Student: The target is CcmA, an integral membrane protein involved in cell shape determination, from Bacteroidota.

Target sequence: MRNSKSKSKSDHSIESQPIDTVIGTDILFKGDIRGESIIRVDGTVEGNLSLSKGIVVGEKAKVTGNLKSDRIIIYGSISGDIECKELNIKSSGTVNGNIQADNVEIEMGGKYNGNLSMQPSPPLHRQKTKKTAESNG

Starting minibinder: GEVTIDEVLEEAKKMGLESIKLSRDPNDGKKYYELKLFKEKKKDKKKKKKKKTFKAPRYYEEDEDKDGINEAFEKLLAFLKKNQ

Tutor: All the structures and binding outcomes here are computed predictions, and none is a measurement.

Student: What does the binder mutant S23A/F38R do?

Tutor: Predicted binding is reduced. Binder S23, in strand 1, hydrogen-bonds to target N103, and alanine lacks the hydroxyl for that. F38, in strand 2, has no stable target contact, so a charge there may instead disturb the binder's fold. The mutant cannot be placed reliably on the target, and either edit could be responsible.

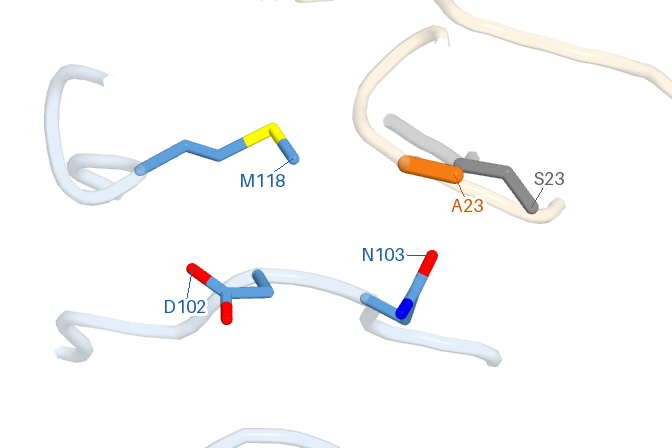
S23A near target D102, N103 and M118, with the old side chain gray, the new one orange and target residues blue. The close-ups each come from a single predicted structure, whose polar contacts are dashed; some don't hold up in repeat predictions, and the text doesn't count them.

Student: How about I20H/L22N/Y33W/F38E?

Tutor: Predicted affinity is much lower, with no dependable bound structure. In the starting design, binder I20 and L22 pair their backbones with target I106 and V104, and L22 also rests against target M118. Polar replacements plausibly undermine this hydrophobic stretch of strand 1, though the strand 2 edits may contribute.

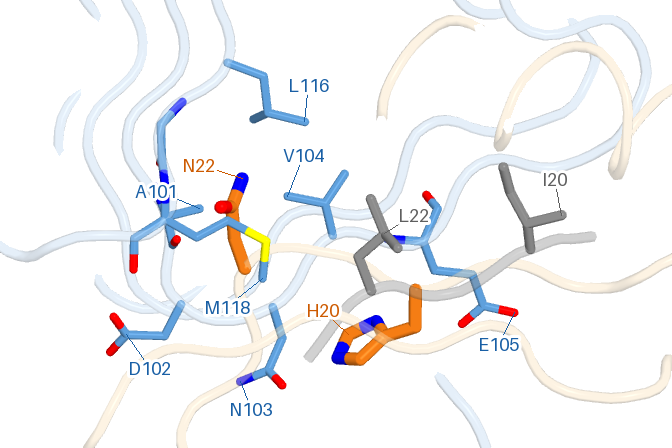
I20H/L22N laid onto the earlier pose, near target V104, L116 and M118.

Student: And S19Y/K66Q?

Tutor: Predicted binding is greatly reduced. Binder S19 hydrogen-bonds to target E105 and sits against both E105 and E107, whereas binder K66 only grazes target Q119. A tyrosine ring may not fit where the serine does, but the mutant's placement is too uncertain to show it.

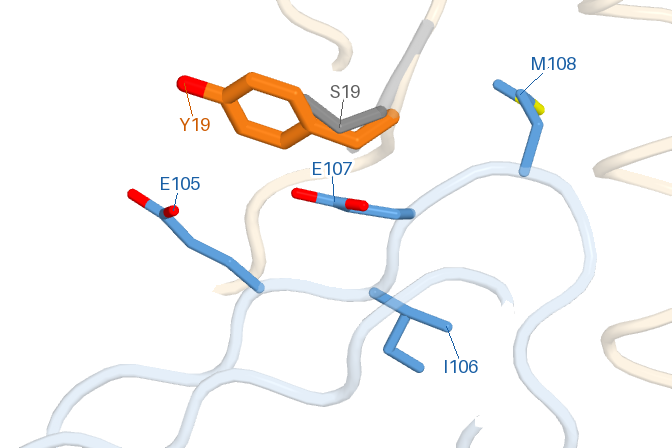
S19Y beside target E105, I106, E107 and M108.

Student: What happens with D6N/E18K/L22I?

Tutor: Predicted affinity is higher, and this becomes the working design. The contacts do not explain why. Binder residue 6 still skims target G110 through N113, residue 18 keeps its backbone bond to target M108, and residue 22 still pairs with target V104 and touches M118. Removing negative charges may suit the acidic target strand, and beta-branched isoleucine generally favors strands.

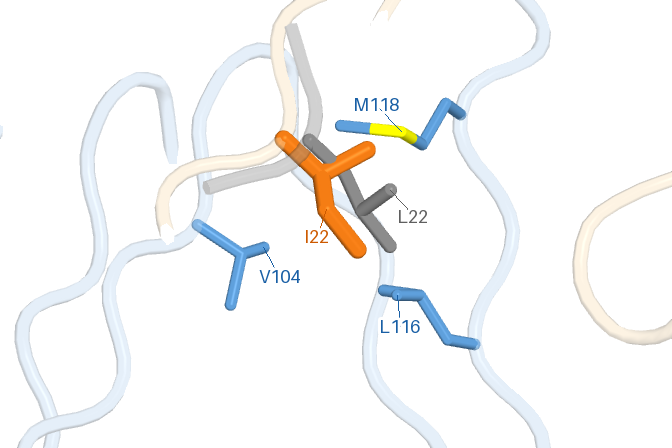
L22I with target V104, L116 and M118.

Student: What comes of N6T/K13W/K18Y/S23V?

Tutor: A large reduction in predicted binding, and no trustworthy pose. Valine cannot make the hydrogen bond from binder S23 to target N103. Binder K13 and K18 both lie by target M108, so large aromatic rings there might also crowd it.

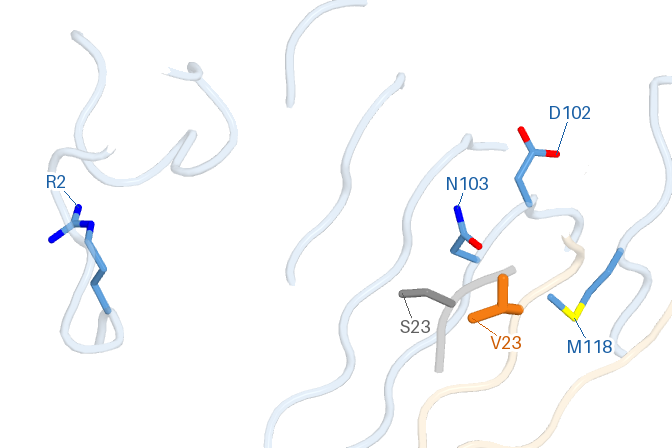
S23V near target D102, N103 and M118.

Student: How does I20M/E62K fare?

Tutor: Predicted binding is improved, and both edits are carried forward. Binder M20 keeps the backbone bond to target I106 but gives up packing against M108, while K62 makes no lasting contact. Binder R24 trades its backbone bond with target D102 for a salt bridge, S19 stops packing against target E105, and S23 loses its bond to target N103. The salt bridge may help, but these mixed changes point to no clear cause.

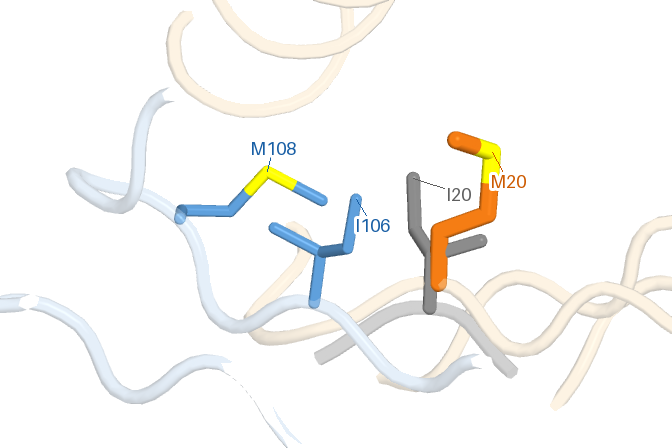
I20M beside target I106 and M108.

Student: What about N6W/S23W/R24Y?

Tutor: This mutant has far lower predicted affinity and no reliable placement. In the working design, binder N6 hydrogen-bonds to target N113 and the Y112 backbone. Binder R24 forms its salt bridge, lies against target M118 and bonds to that residue's backbone. Tyrosine cannot supply the charge, and bulky rings probably fit these polar sites poorly.

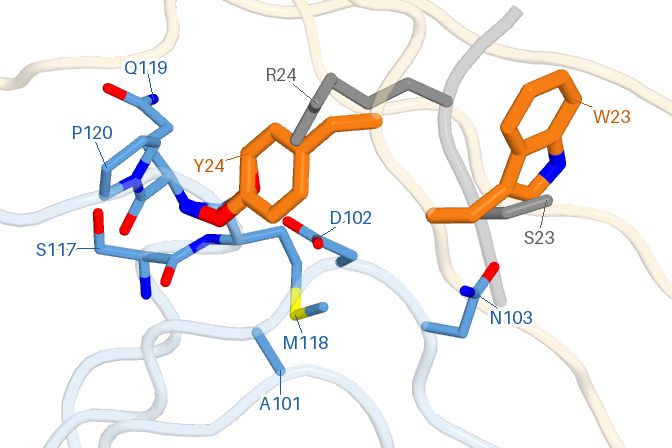
R24Y/S23W near target D102, N103, M118 and P120.

Student: And K13A/L17I/K66R/D67E?

Tutor: Predicted binding is reduced. Binder residues 13 and 17 keep their contacts with target M108, but R66 loses a faint touch on target Q119, and E67 loses the hydrogen bond D67 makes to the target M118 backbone. The binder shifts, with S23 settling against target N103. The loop edits are plausible causes, though neither is isolated.

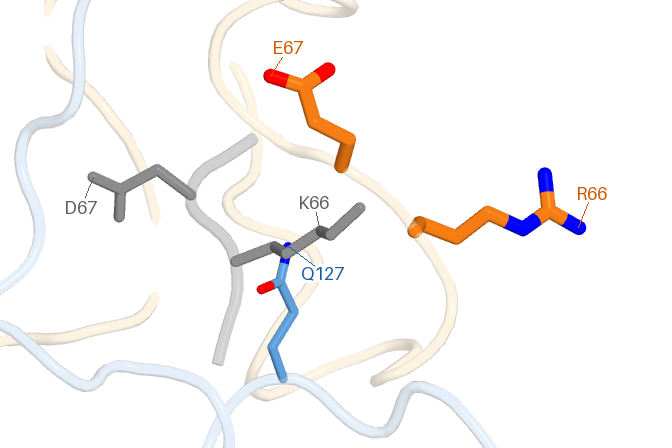
D67E/K66R with target Q127, the old binder laid onto the new pose.

Student: What does K21R/L37M give?

Tutor: Much lower predicted affinity. Binder residue 21 turns from target E105 to hydrogen-bond with N103, and residue 37 stays off the target. Binder S19 and K31 gain packing, but R24 loses its salt bridge to target D102, and Y33 leaves target M118. Those losses may outweigh the gains, and either edit could set them off.

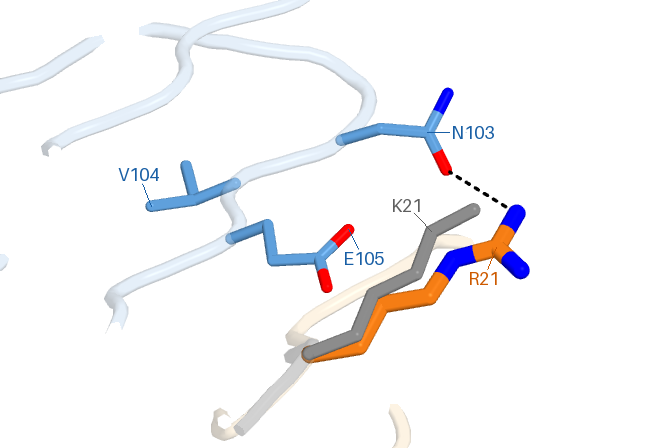
K21R beside target N103, V104 and E105.

Student: How about K21D/I22L/Y33N?

Tutor: Predicted binding is sharply reduced, and the bound arrangement becomes uncertain. Aspartate at binder position 21 would put a negative charge beside target E105. Binder I22 and Y33 both press against target M118, so the other edits may loosen the hydrophobic cover over it.

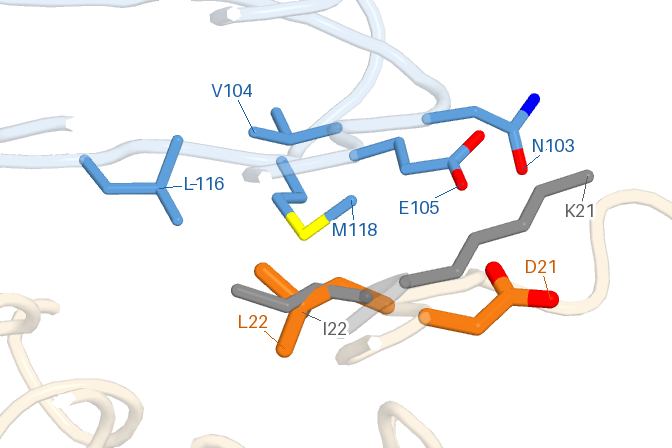
I22L/K21D laid onto the earlier pose, near target V104, E105, L116 and M118.

Student: What is the effect of K46N/K51R?

Tutor: Predicted affinity is higher, so both edits join the working design. Neither loop lysine holds a steady target contact, nor does N46, but binder R51 forms a salt bridge with target E105. Arginine's broad guanidinium group pairs well with a carboxylate, making this the likelier source of the gain. Binder S19 also regains its packing against target E105, and R24 its backbone bond to target D102.

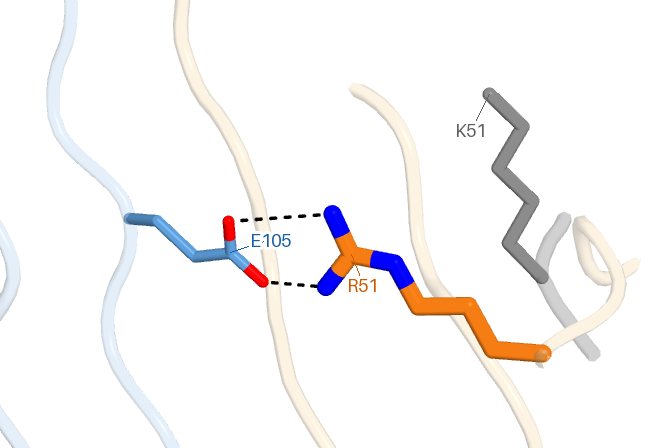
K51R with target E105, the old binder laid onto the new pose.

Student: And N6Y/R51S?

Tutor: Predicted binding is greatly reduced. Serine at binder position 51 gives up the salt bridge to target E105, and Y6 merely brushes target Y112, where asparagine bonds to both Y112 and N113. Binder K13, S19 and R24 also lose contacts. The mutant removes polar anchors at separate sites, and both losses may matter.

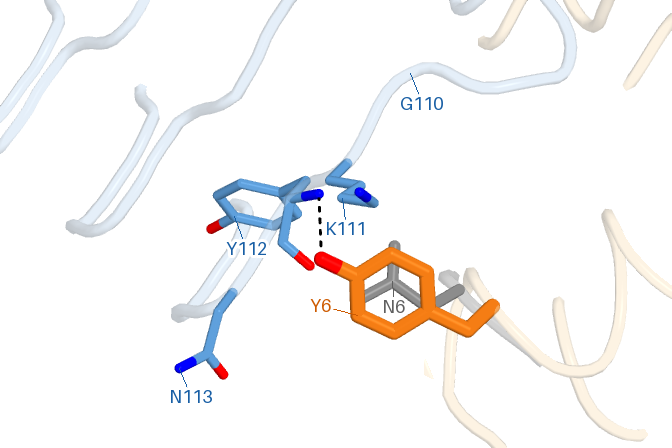
N6Y near target G110, K111, Y112 and N113.

Student: Where does L17M/K21R/F73M land?

Tutor: Its predicted affinity is lower, even though binder R21 gains a salt bridge with target E105. M17 still only skims target M108, and M73 loses phenylalanine's light touch on target L116. In helix 1, binder I5 gains contact with target L116 while A12 comes off M108. Altered packing within the binder may cost more than the new charge pair returns.

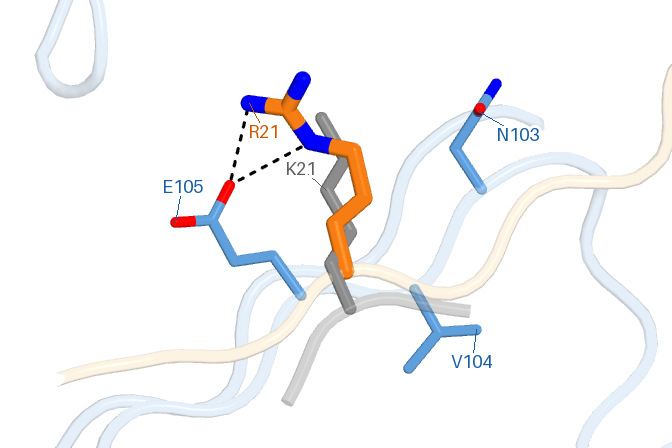
K21R with target N103, V104 and E105.

Student: What happens with G1S/I22L?

Tutor: Predicted affinity is far lower. Binder residue 1 has no stable target contact in either form. L22 keeps the backbone bond to target V104 and the packing against M118, but lacks the contact I22 now makes with target L116. Side-chain shape therefore seems important here, which fits the earlier gain with L22I, although G1S cannot be excluded.

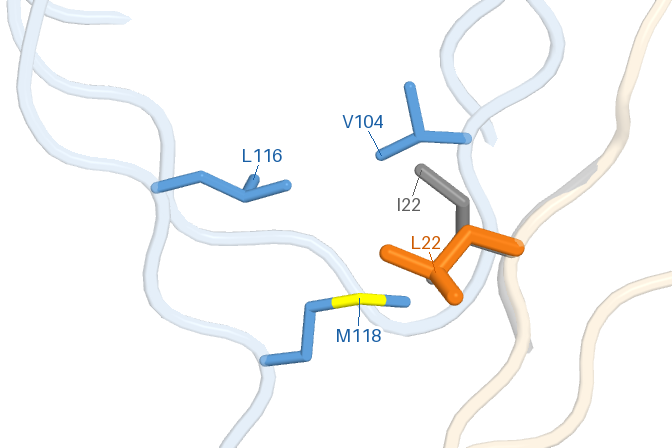
I22L beside target V104, L116 and M118.

Student: How does K21R/K31Y/K42P/K47S do?

Tutor: Predicted binding is improved, and this is now the working design. Binder R21 lies against target E105 as lysine does, while positions 31 and 47 remain off the target. The new contact comes from P42, which rests against target E105 and E107. Proline may stiffen the loop and offer a compact surface to those side chains. K21R also appears in mutants that fare worse, so it earns no credit by itself.

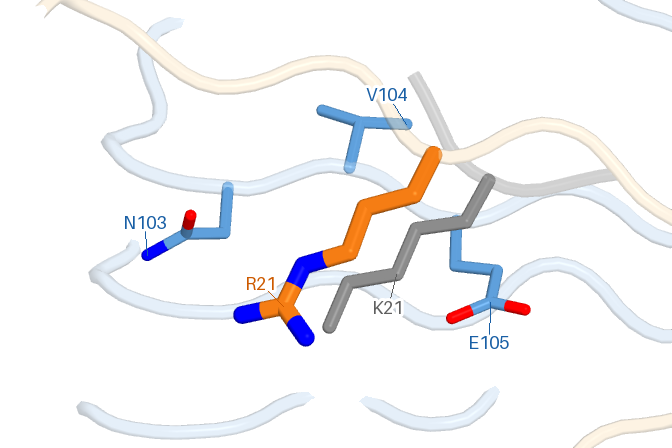
K21R near target N103, V104 and E105.

Student: What about Y32I/Y33Q/K45Y/K48L?

Tutor: Predicted binding is strongly reduced. Binder Y33 covers target M118, which Q33 hardly reaches. L48 loses a glancing contact with target S8, and positions 32 and 45 stay uninvolved. The binder moves, bringing N6 against target K111. Losing the ring over the methionine is a reasonable explanation, though the other edits could reshape the binder.

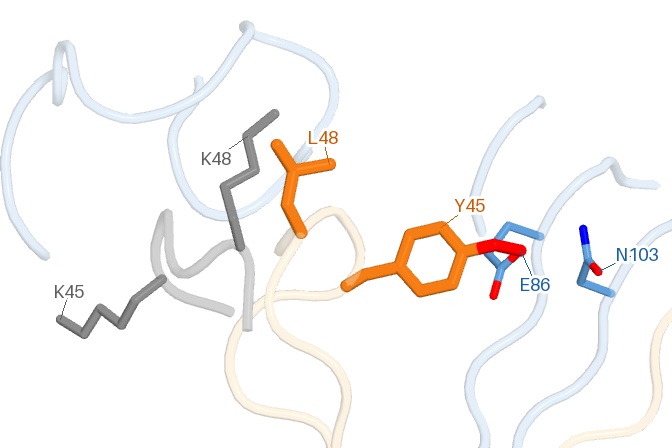
K45Y/K48L with target E86 and N103, the old binder laid onto the new pose.

Student: And I5M/L37P/K48D?

Tutor: Much lower predicted affinity results. Binder M5 retains the packing against target I106 and Y112, while positions 37 and 48 lose only faint contacts. Proline lacks a backbone NH, however, and may distort strand 2. Consistent with that, the pose changes: binder S23, Y33 and P42 lose target N103, M118 and E105, respectively. New contacts from binder Y31 and K36 apparently do not compensate.

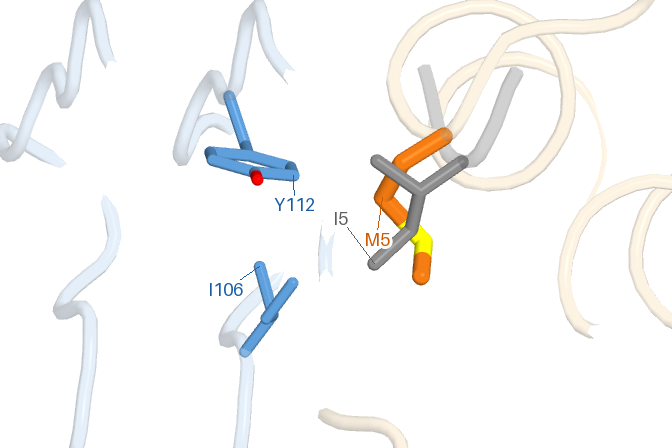
I5M beside target I106 and Y112.

Student: What does K18L/M20F/Y33F do?

Tutor: It greatly reduces predicted binding. Binder L18 and F20 keep their backbone bonds to target M108 and I106, but the binder repositions. Its Y31 replaces residue 33 against target M118, and P42 leaves target E105 and E107. Binder D44 moves away from the like-charged target E15, to no net benefit. A rigid ring at 20 or the missing hydroxyl at 33 could drive the shift.

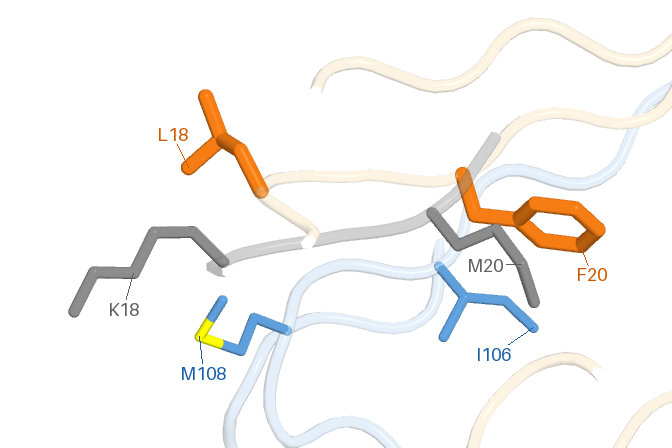
M20F/K18L near target I106 and M108.

Student: How about E64G/D67N?

Tutor: Predicted binding is essentially unchanged, and the edits are not kept. Neither loop position holds the target in the working design or the mutant. Binder S23 loses its bond to target N103 and R24 its backbone bond to target D102, suggesting that these particular bonds are dispensable here.

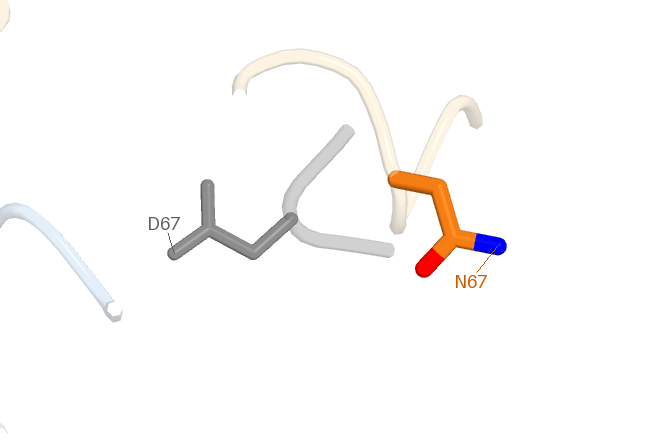
D67N, the old binder laid onto the new pose, with no target residue close enough to draw.

Student: Which design is best overall?

Tutor: The one carrying D6N/E18K/I20M/K21R/L22I/K31Y/K42P/K46N/K47S/K51R/E62K. Its predicted affinity is far higher than the starting design's, and its interface is modelled with confidence.

Final sequence: GEVTINEVLEEAKKMGLKSMRISRDPNDGKYYYELKLFKEKPKDKNSKKKRKTFKAPRYYEKDEDKDGINEAFEKLLAFLKKNQ

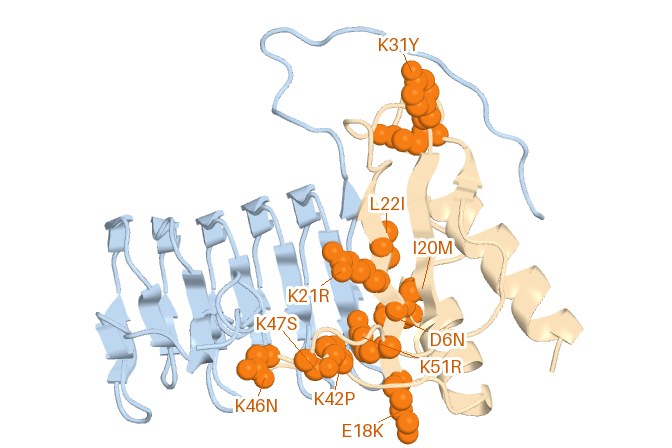
The final complex, target pale blue and binder pale orange, with side chains that differ from the start as orange spheres.

Student: So what does this target want from a binder?

Tutor: The predictions favor a strand whose backbone pairs with the target's, through binder positions 18, 20, 22 and 24 opposite target M108, I106, V104 and D102. Nonpolar packing flanks it. Binder I5, L9, A12 and K13 cover the target's I106, M108 and Y112 patch, while I22, Y33 and I69 cover target L116 and M118. Shape appears to count, with isoleucine preferred to leucine at 22, and tyrosine retained at 33.

Around the target's acidic residues, they favor binder arginines at 24 and 51 for salt bridges to target D102 and E105, a small serine at 19, and proline at 42. Asparagine at 6 supplies hydrogen bonds to target Y112 and N113.

They argue against bulky aromatics at binder positions 6, 19, 20, 23 and 24, an acid at 21, a polar residue at 22, and proline at 37 in strand 2. Because every mutant combines edits, each of these single-position preferences remains an inference.